Biochemist: The target is large ribosomal subunit protein uL29 from unclassified Acidobacteriota: MKADQLRELTEAELDVQLRDAETQIWKIRFQGATGQTDALPKLRSLRRNMARMRTILKEKESSKAHGG

The starting nanobody, numbered sequentially along its chain, is: QVQLQESGGGLVQPGGSLTLSCAASGYTSSITFMGWFRQAPGKENEGVAAIDVGGGEATYADSVKGRFTISRDNAKDTVYLRMNSLKPEDTAIYYCASHDFGGRFEPGKEYWGQGTQVTVSS

Predicted starting complex, target first:
């Protein structure tokens, strides 16, 4: 999902997306452990998206802490 | 903070069946995946089957597809591995593992059971 689309999400929606992304990473790692390596290249993009979502969440928390 | 307890291992003849269970306890609300790995003598640890806690989607190693079924009891934080048509090649220590969501700003964590022996021998 593009950064513009991620910034439109609420904190609750971002929490769901973050959890889903981490779940997908674990699934891909597990598939690799079974010898199925086709999805391993997706790990890098999933990790980048998670980092982006965490940055956006940090920005939203700072805005709320300042006075909402 | 998660403890995993396997049970159901044992000795069985080729063609036989066993059902393993793995009960999770402790801080289980963050679990995203539970699954099984196995380690046979002289071999590396390999993934066998796992289930997504949220959607119930299962993943299997090719070597066990059609013979093994993973399922989850939603109410009890317990997963089961029903193993049918067992072969000597399935002999291994079977380990339950879980993956826990770390939250917004912390990495996820993995927890492992102590293992249960499955022996398939004529």
């Amino acid at each position: 999902m593009k950064a513009d689309q991620l910034r439109e999400l609420t904190e609750a929606e971002l929490d769901v997306q973050l959890r889903d992304a981490e779940t997908q990473i674990w699934k891909i790692r597990f598939q690799g452990a079974t010898g199925q390596t086709d999805a391993l290249p997706k790990l890098r993009s999933l990790r980048r998206n998670m980092a982006r979502m965490r940055t956006i969440l940090k920005e939203k928390e700072s805005s709320k802490a300042h006075g909402g | 903070q998660v403890q995993l307890q396997e049970s159901g291992g044992g000795l069985v003849q080729p063609g036989g069946s066993l059902t393993l269970s793995c009960a999770a306890s402790g801080y289980t609300s963050s679990i995203t995946f539970m699954g099984w790995f196995r380690q046979a003598p002289g071999k590396e640890n390999e993934g066998v089957a796992a289930i997504d806690v949220g959607g119930g989607e299962a993943t299997y190693a090719d070597s066990v597809k059609g013979r093994f079924t993973i399922s989850r009891d939603n109410a009890k934080d317990t997963v089961y591995l029903r193993m049918n048509s067992l072969k000597p090649e399935d002999t291994a220590i079977y380990y339950c593992a879980s993956h826990d969501f770390g939250g917004r700003f912390e990495p996820g964590k993995e927890y492992w059971g102590q293992g249960t022996q499955v022996t398939v021998s004529s």

Structural biologist: Every structure and binding outcome here is a computed prediction, not an experimental measurement.

Biochemist: What does I31V+G103Y+F105I do to the nanobody?

Structural biologist: It is predicted to weaken binding. F105 in CDR3 originally rests against target R54, L57, K58 and E61, while I31 and G103 only graze the target. The variant has no reliable pose, so the cause is unclear.

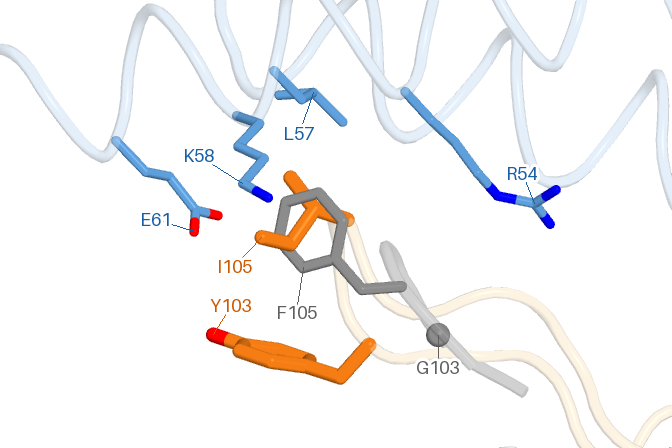
F105I and G103Y near target R54, L57, K58 and E61, with old side chains gray, new ones orange and target residues blue. Only one of the repeated predictions is pictured each time, with dashes for its possible hydrogen bonds; the text follows the consensus of the predictions, so the two can differ.

Biochemist: And F101R+G103H, both in CDR3?

Structural biologist: Predicted affinity is lower, again without a dependable pose. F101 lies against target L18, R19 and E22. Arginine may suit that patch less than an aromatic ring, but G103H could equally be responsible.

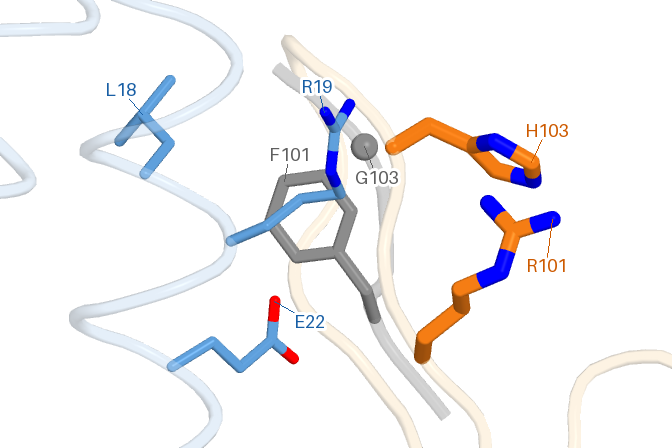
F101R and G103H near target L18, R19 and E22.

Biochemist: What about D100S in the same loop?

Structural biologist: The calculation favors it, and it becomes the working design. Both side chains only brush target E22, so direct contacts don't explain the gain. Removing a negative charge near that glutamate may ease repulsion.

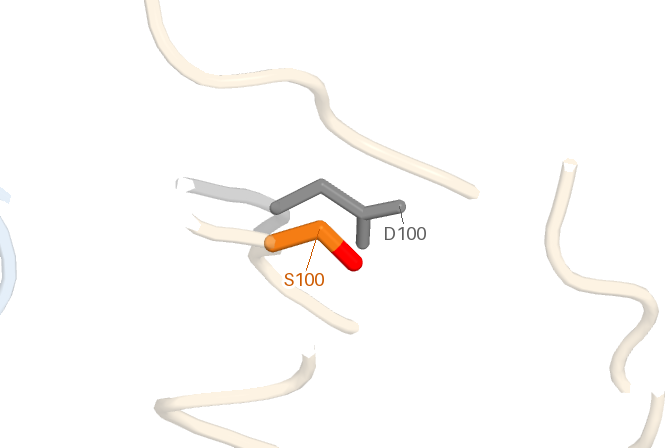
D100S, with no target residue close enough to draw.

Biochemist: How does S100K+F101W+G103Q compare with that?

Structural biologist: It is disfavored by the calculation. W101 keeps target R19 and E22 but loses L18, while K100 and Q103 hardly engage. Binder E110 gains a salt bridge to target R29, but two CDR1 contacts disappear. No single substitution can be blamed.

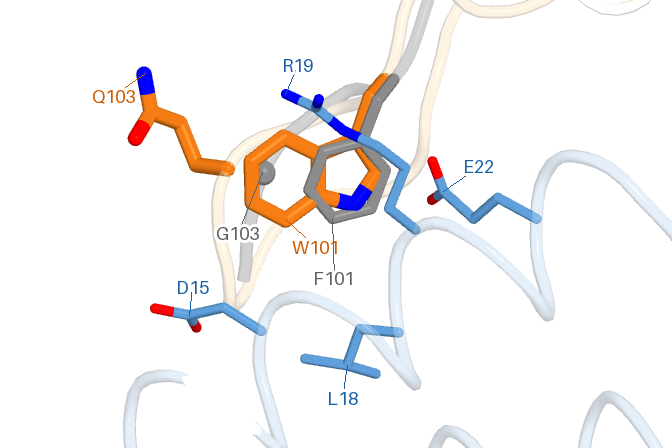
F101W and G103Q near target D15, L18, R19 and E22.

Biochemist: What happens with S100F+G103W+R104Q?

Structural biologist: Predicted affinity is far lower, and no credible pose emerges. In the working design, R104 forms salt bridges with target E11, D15 and E61, which neutral glutamine cannot do. The two bulky additions may also contribute.

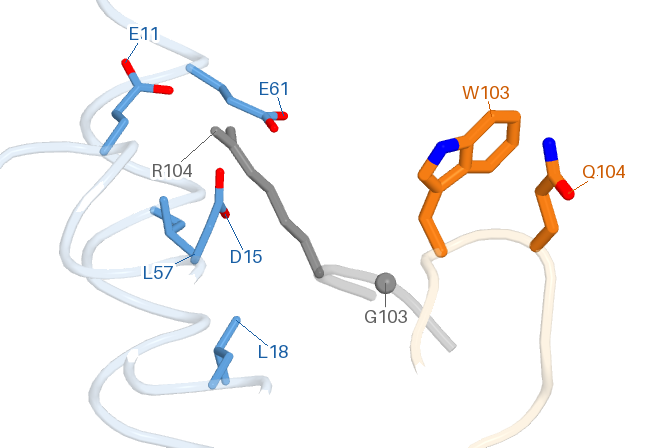
R104Q and G103W, laid onto the earlier design's pose, near target E11, D15, L18, L57 and E61.

Biochemist: And R104V alone?

Structural biologist: That is predicted to weaken binding. Valine preserves the packing against target L18 and L57 and the backbone hydrogen bond to R54, but all three salt bridges go. I infer that this acidic cluster wants a long, positively charged side chain.

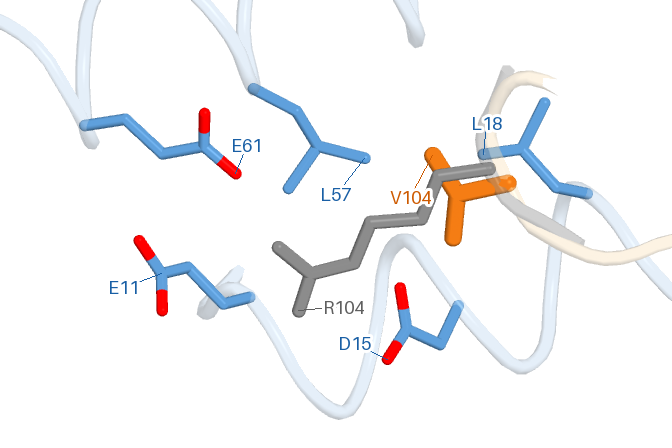
R104V near target E11, D15, L18, L57 and E61.

Biochemist: What comes of T32Q+E110W, in CDR1 and CDR3?

Structural biologist: The calculation disfavors the pair. Q32 trades packing for hydrogen bonds to target T23 and the R19 backbone, and W110 touches target W26 as glutamate did. Binder I31, Y60 and H99 each lose a hydrogen bond, which may outweigh the gains.

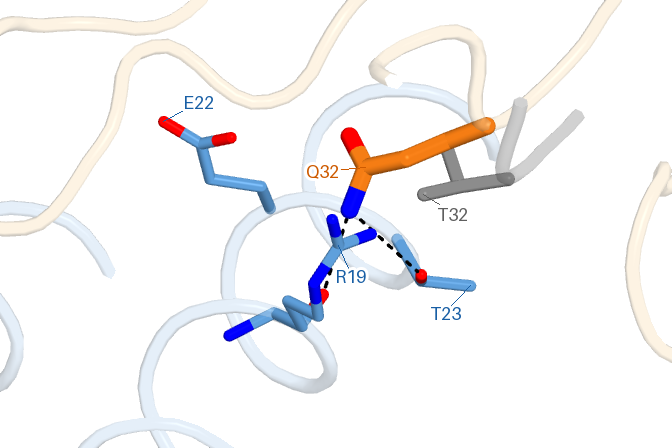
T32Q near target R19, E22 and T23.

Biochemist: How about F33I+G54A+G102L, one in each CDR?

Structural biologist: This is predicted to strengthen binding, and all three carry forward. F33 meets target K27 and F30, whereas I33 sits against T23, W26 and K27. Binder T32 gains a hydrogen bond to T23, and framework F37 reaches W26. Neither A54 nor L102 makes lasting contact, and G102's backbone bond to target E22 is lost. Better packing around W26 is plausible, but the credit can't be divided.

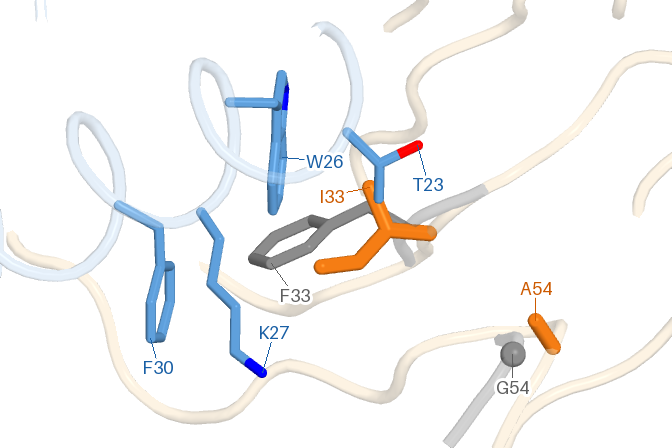
F33I and G54A, with target T23, W26, K27 and F30.

Biochemist: What does I31V+T32V+D52N do?

Structural biologist: Predicted affinity drops. V32 still nestles against target R19 and T23 but lacks the hydroxyl to bond with T23. In CDR2, N52 gives up aspartate's salt bridge to target K27, while position 31 stays out of contact. Either polar loss could matter.

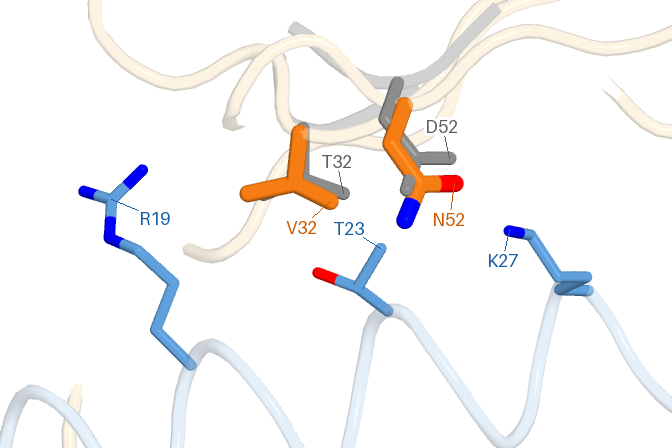
T32V and D52N near target R19, T23 and K27.

Biochemist: And F101Y by itself?

Structural biologist: Predicted affinity is essentially unchanged, so the working design keeps phenylalanine. Tyrosine covers the same target residues, L18, R19 and E22, suggesting that the ring does the work and the hydroxyl adds little.

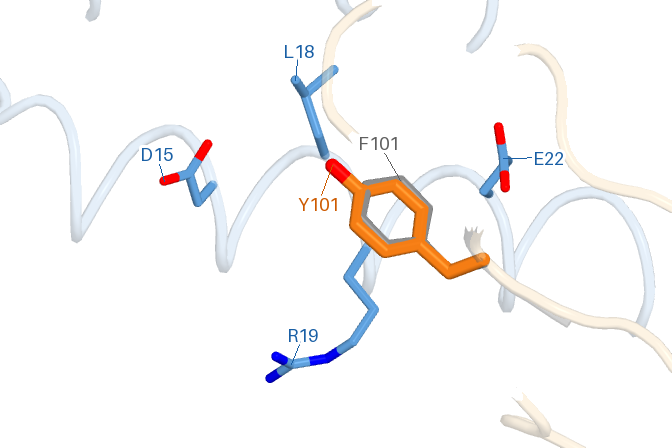
F101Y near target D15, L18, R19 and E22.

Biochemist: What about F105H+E110D in CDR3?

Structural biologist: Predicted affinity is higher, and both join the working design. H105 exchanges packing against target R54, L57 and K58 for a hydrogen bond to E61. E110 only skims target W26 and R29, whereas the shorter D110 forms a salt bridge with R29. Both suit their charged partners, though neither is tested alone.

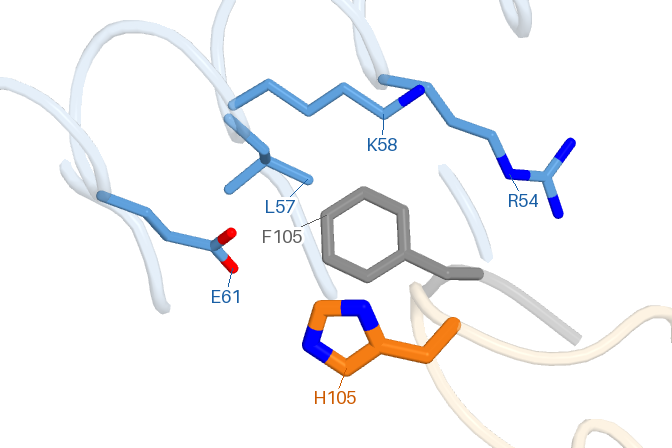
F105H near target R54, L57, K58 and E61.

Biochemist: How does A54G+T59Y fare in CDR2?

Structural biologist: The calculation is about neutral, so neither is kept. Position 54 remains out of contact. T59 leans on target F30, while Y59 instead packs against and hydrogen-bonds to K27. Binder I33, D52 and E57 lose their contacts with that lysine, perhaps cancelling the gain.

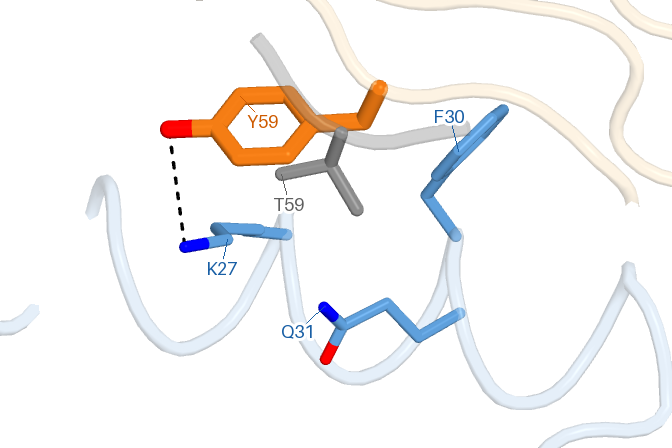
T59Y near target K27, F30 and Q31.

Biochemist: And A50Y?

Structural biologist: Predicted binding stays about level, and alanine remains. The larger ring adds target K27 to this CDR2 position's contacts with W26 and F30. However, binder T32 and T59 lose packing and E57 loses its salt bridge, so the bulk seems to trade one contact for another.

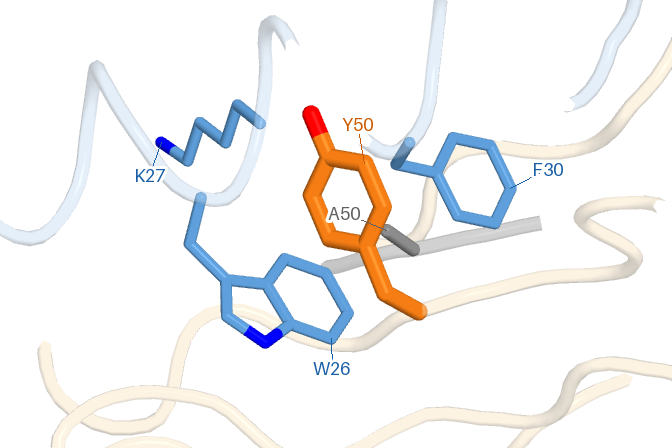
A50Y near target W26, K27 and F30.

Biochemist: What happens with T59W+F101W?

Structural biologist: The pair is predicted to weaken binding greatly. W59 leaves target F30 for K27 without tyrosine's hydrogen bond, and binder E57 loses its salt bridge. W101 retains target L18, R19 and E22. Tryptophan may be too bulky at either site, but the contacts don't explain so large a drop.

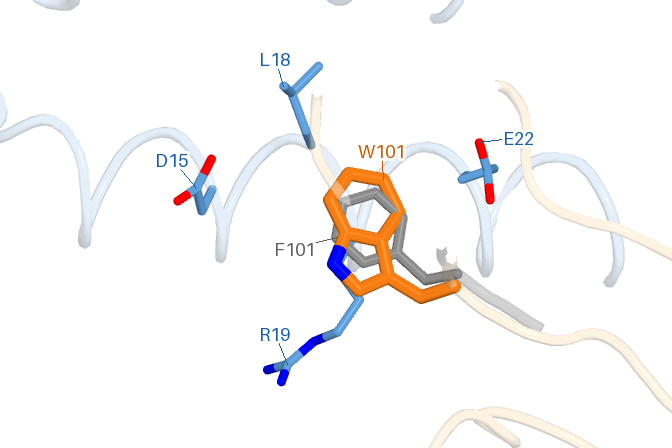
F101W near target D15, L18, R19 and E22.

Biochemist: And T59Y alone?

Structural biologist: Predicted affinity hardly moves, so threonine stays. Tyrosine again swaps target F30 for packing and a hydrogen bond with K27, while binder E57's salt bridge disappears. It looks like an even exchange.

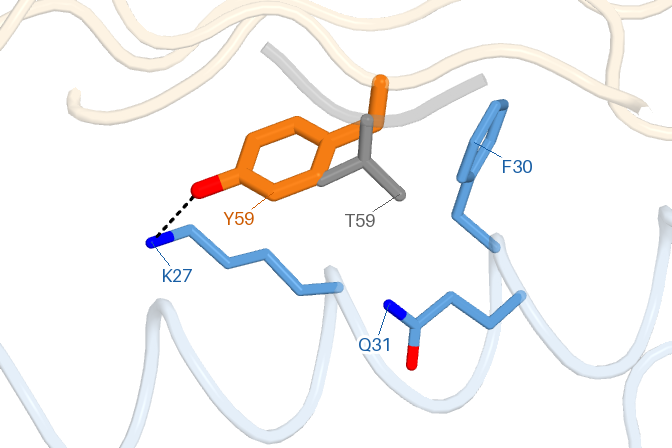
T59Y beside target K27, F30 and Q31.

Biochemist: What does D52S+A54G+F101Y give?

Structural biologist: The calculation shows no real preference, and the working design stands. S52 loses the salt bridge to target K27, G54 stays clear, and Y101 adds a hydrogen bond to the backbone of target D15. The D52 bridge may be dispensable, or the new bond may compensate.

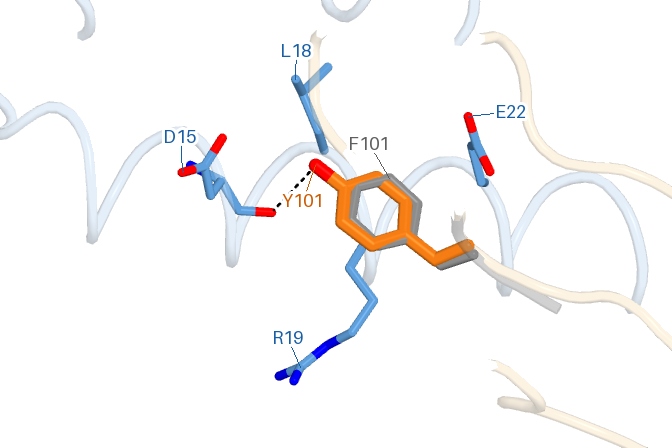
F101Y beside target D15, L18, R19 and E22.

Biochemist: Which design is best overall?

Structural biologist: The one carrying F33I+G54A+D100S+G102L+F105H+E110D. Its predicted affinity is far higher than the starting nanobody's, with moderate confidence in the modelled interface. Its sequence is: QVQLQESGGGLVQPGGSLTLSCAASGYTSSITIMGWFRQAPGKENEGVAAIDVAGGEATYADSVKGRFTISRDNAKDTVYLRMNSLKPEDTAIYYCASHSFLGRHEPGKDYWGQGTQVTVSS

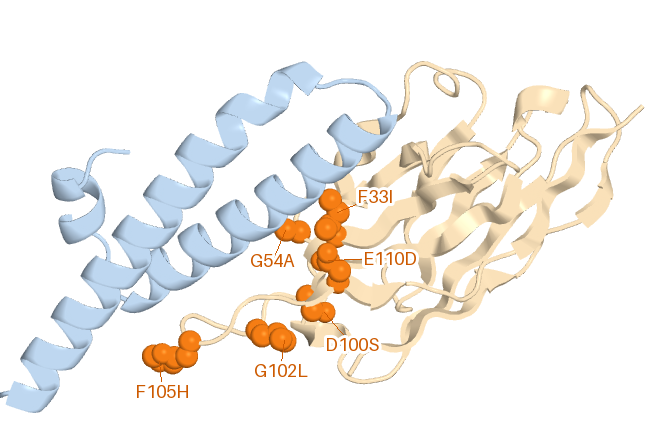
The whole final complex, with the target pale blue, the binder pale orange and side chains that differ from the start as orange spheres.

Biochemist: So what does this target want from a binder?

Structural biologist: The predictions favor complementary charges along its helices. The clearest case is arginine at binder position 104, facing target E11, D15 and E61. The best design also sets H105 against target E61, D110 against R29, and D52 and E57 against K27, though their individual worth is less certain.

For packing, the predictions favor phenylalanine or tyrosine at 101, over target L18, R19 and E22. Binder I33, F37, A50 and H99 surround target W26, T59 meets F30, and T32 offers a hydroxyl to T23. At 100, near target E22, neutral serine is favored over aspartate.

Avoid removing the charge at 104. Be wary of tryptophan at 59 or 101 and of replacing G103, although these are disfavored only in combinations. Tyrosine at 50 or 59 brings no predicted gain, apparently because its new contacts displace existing ones.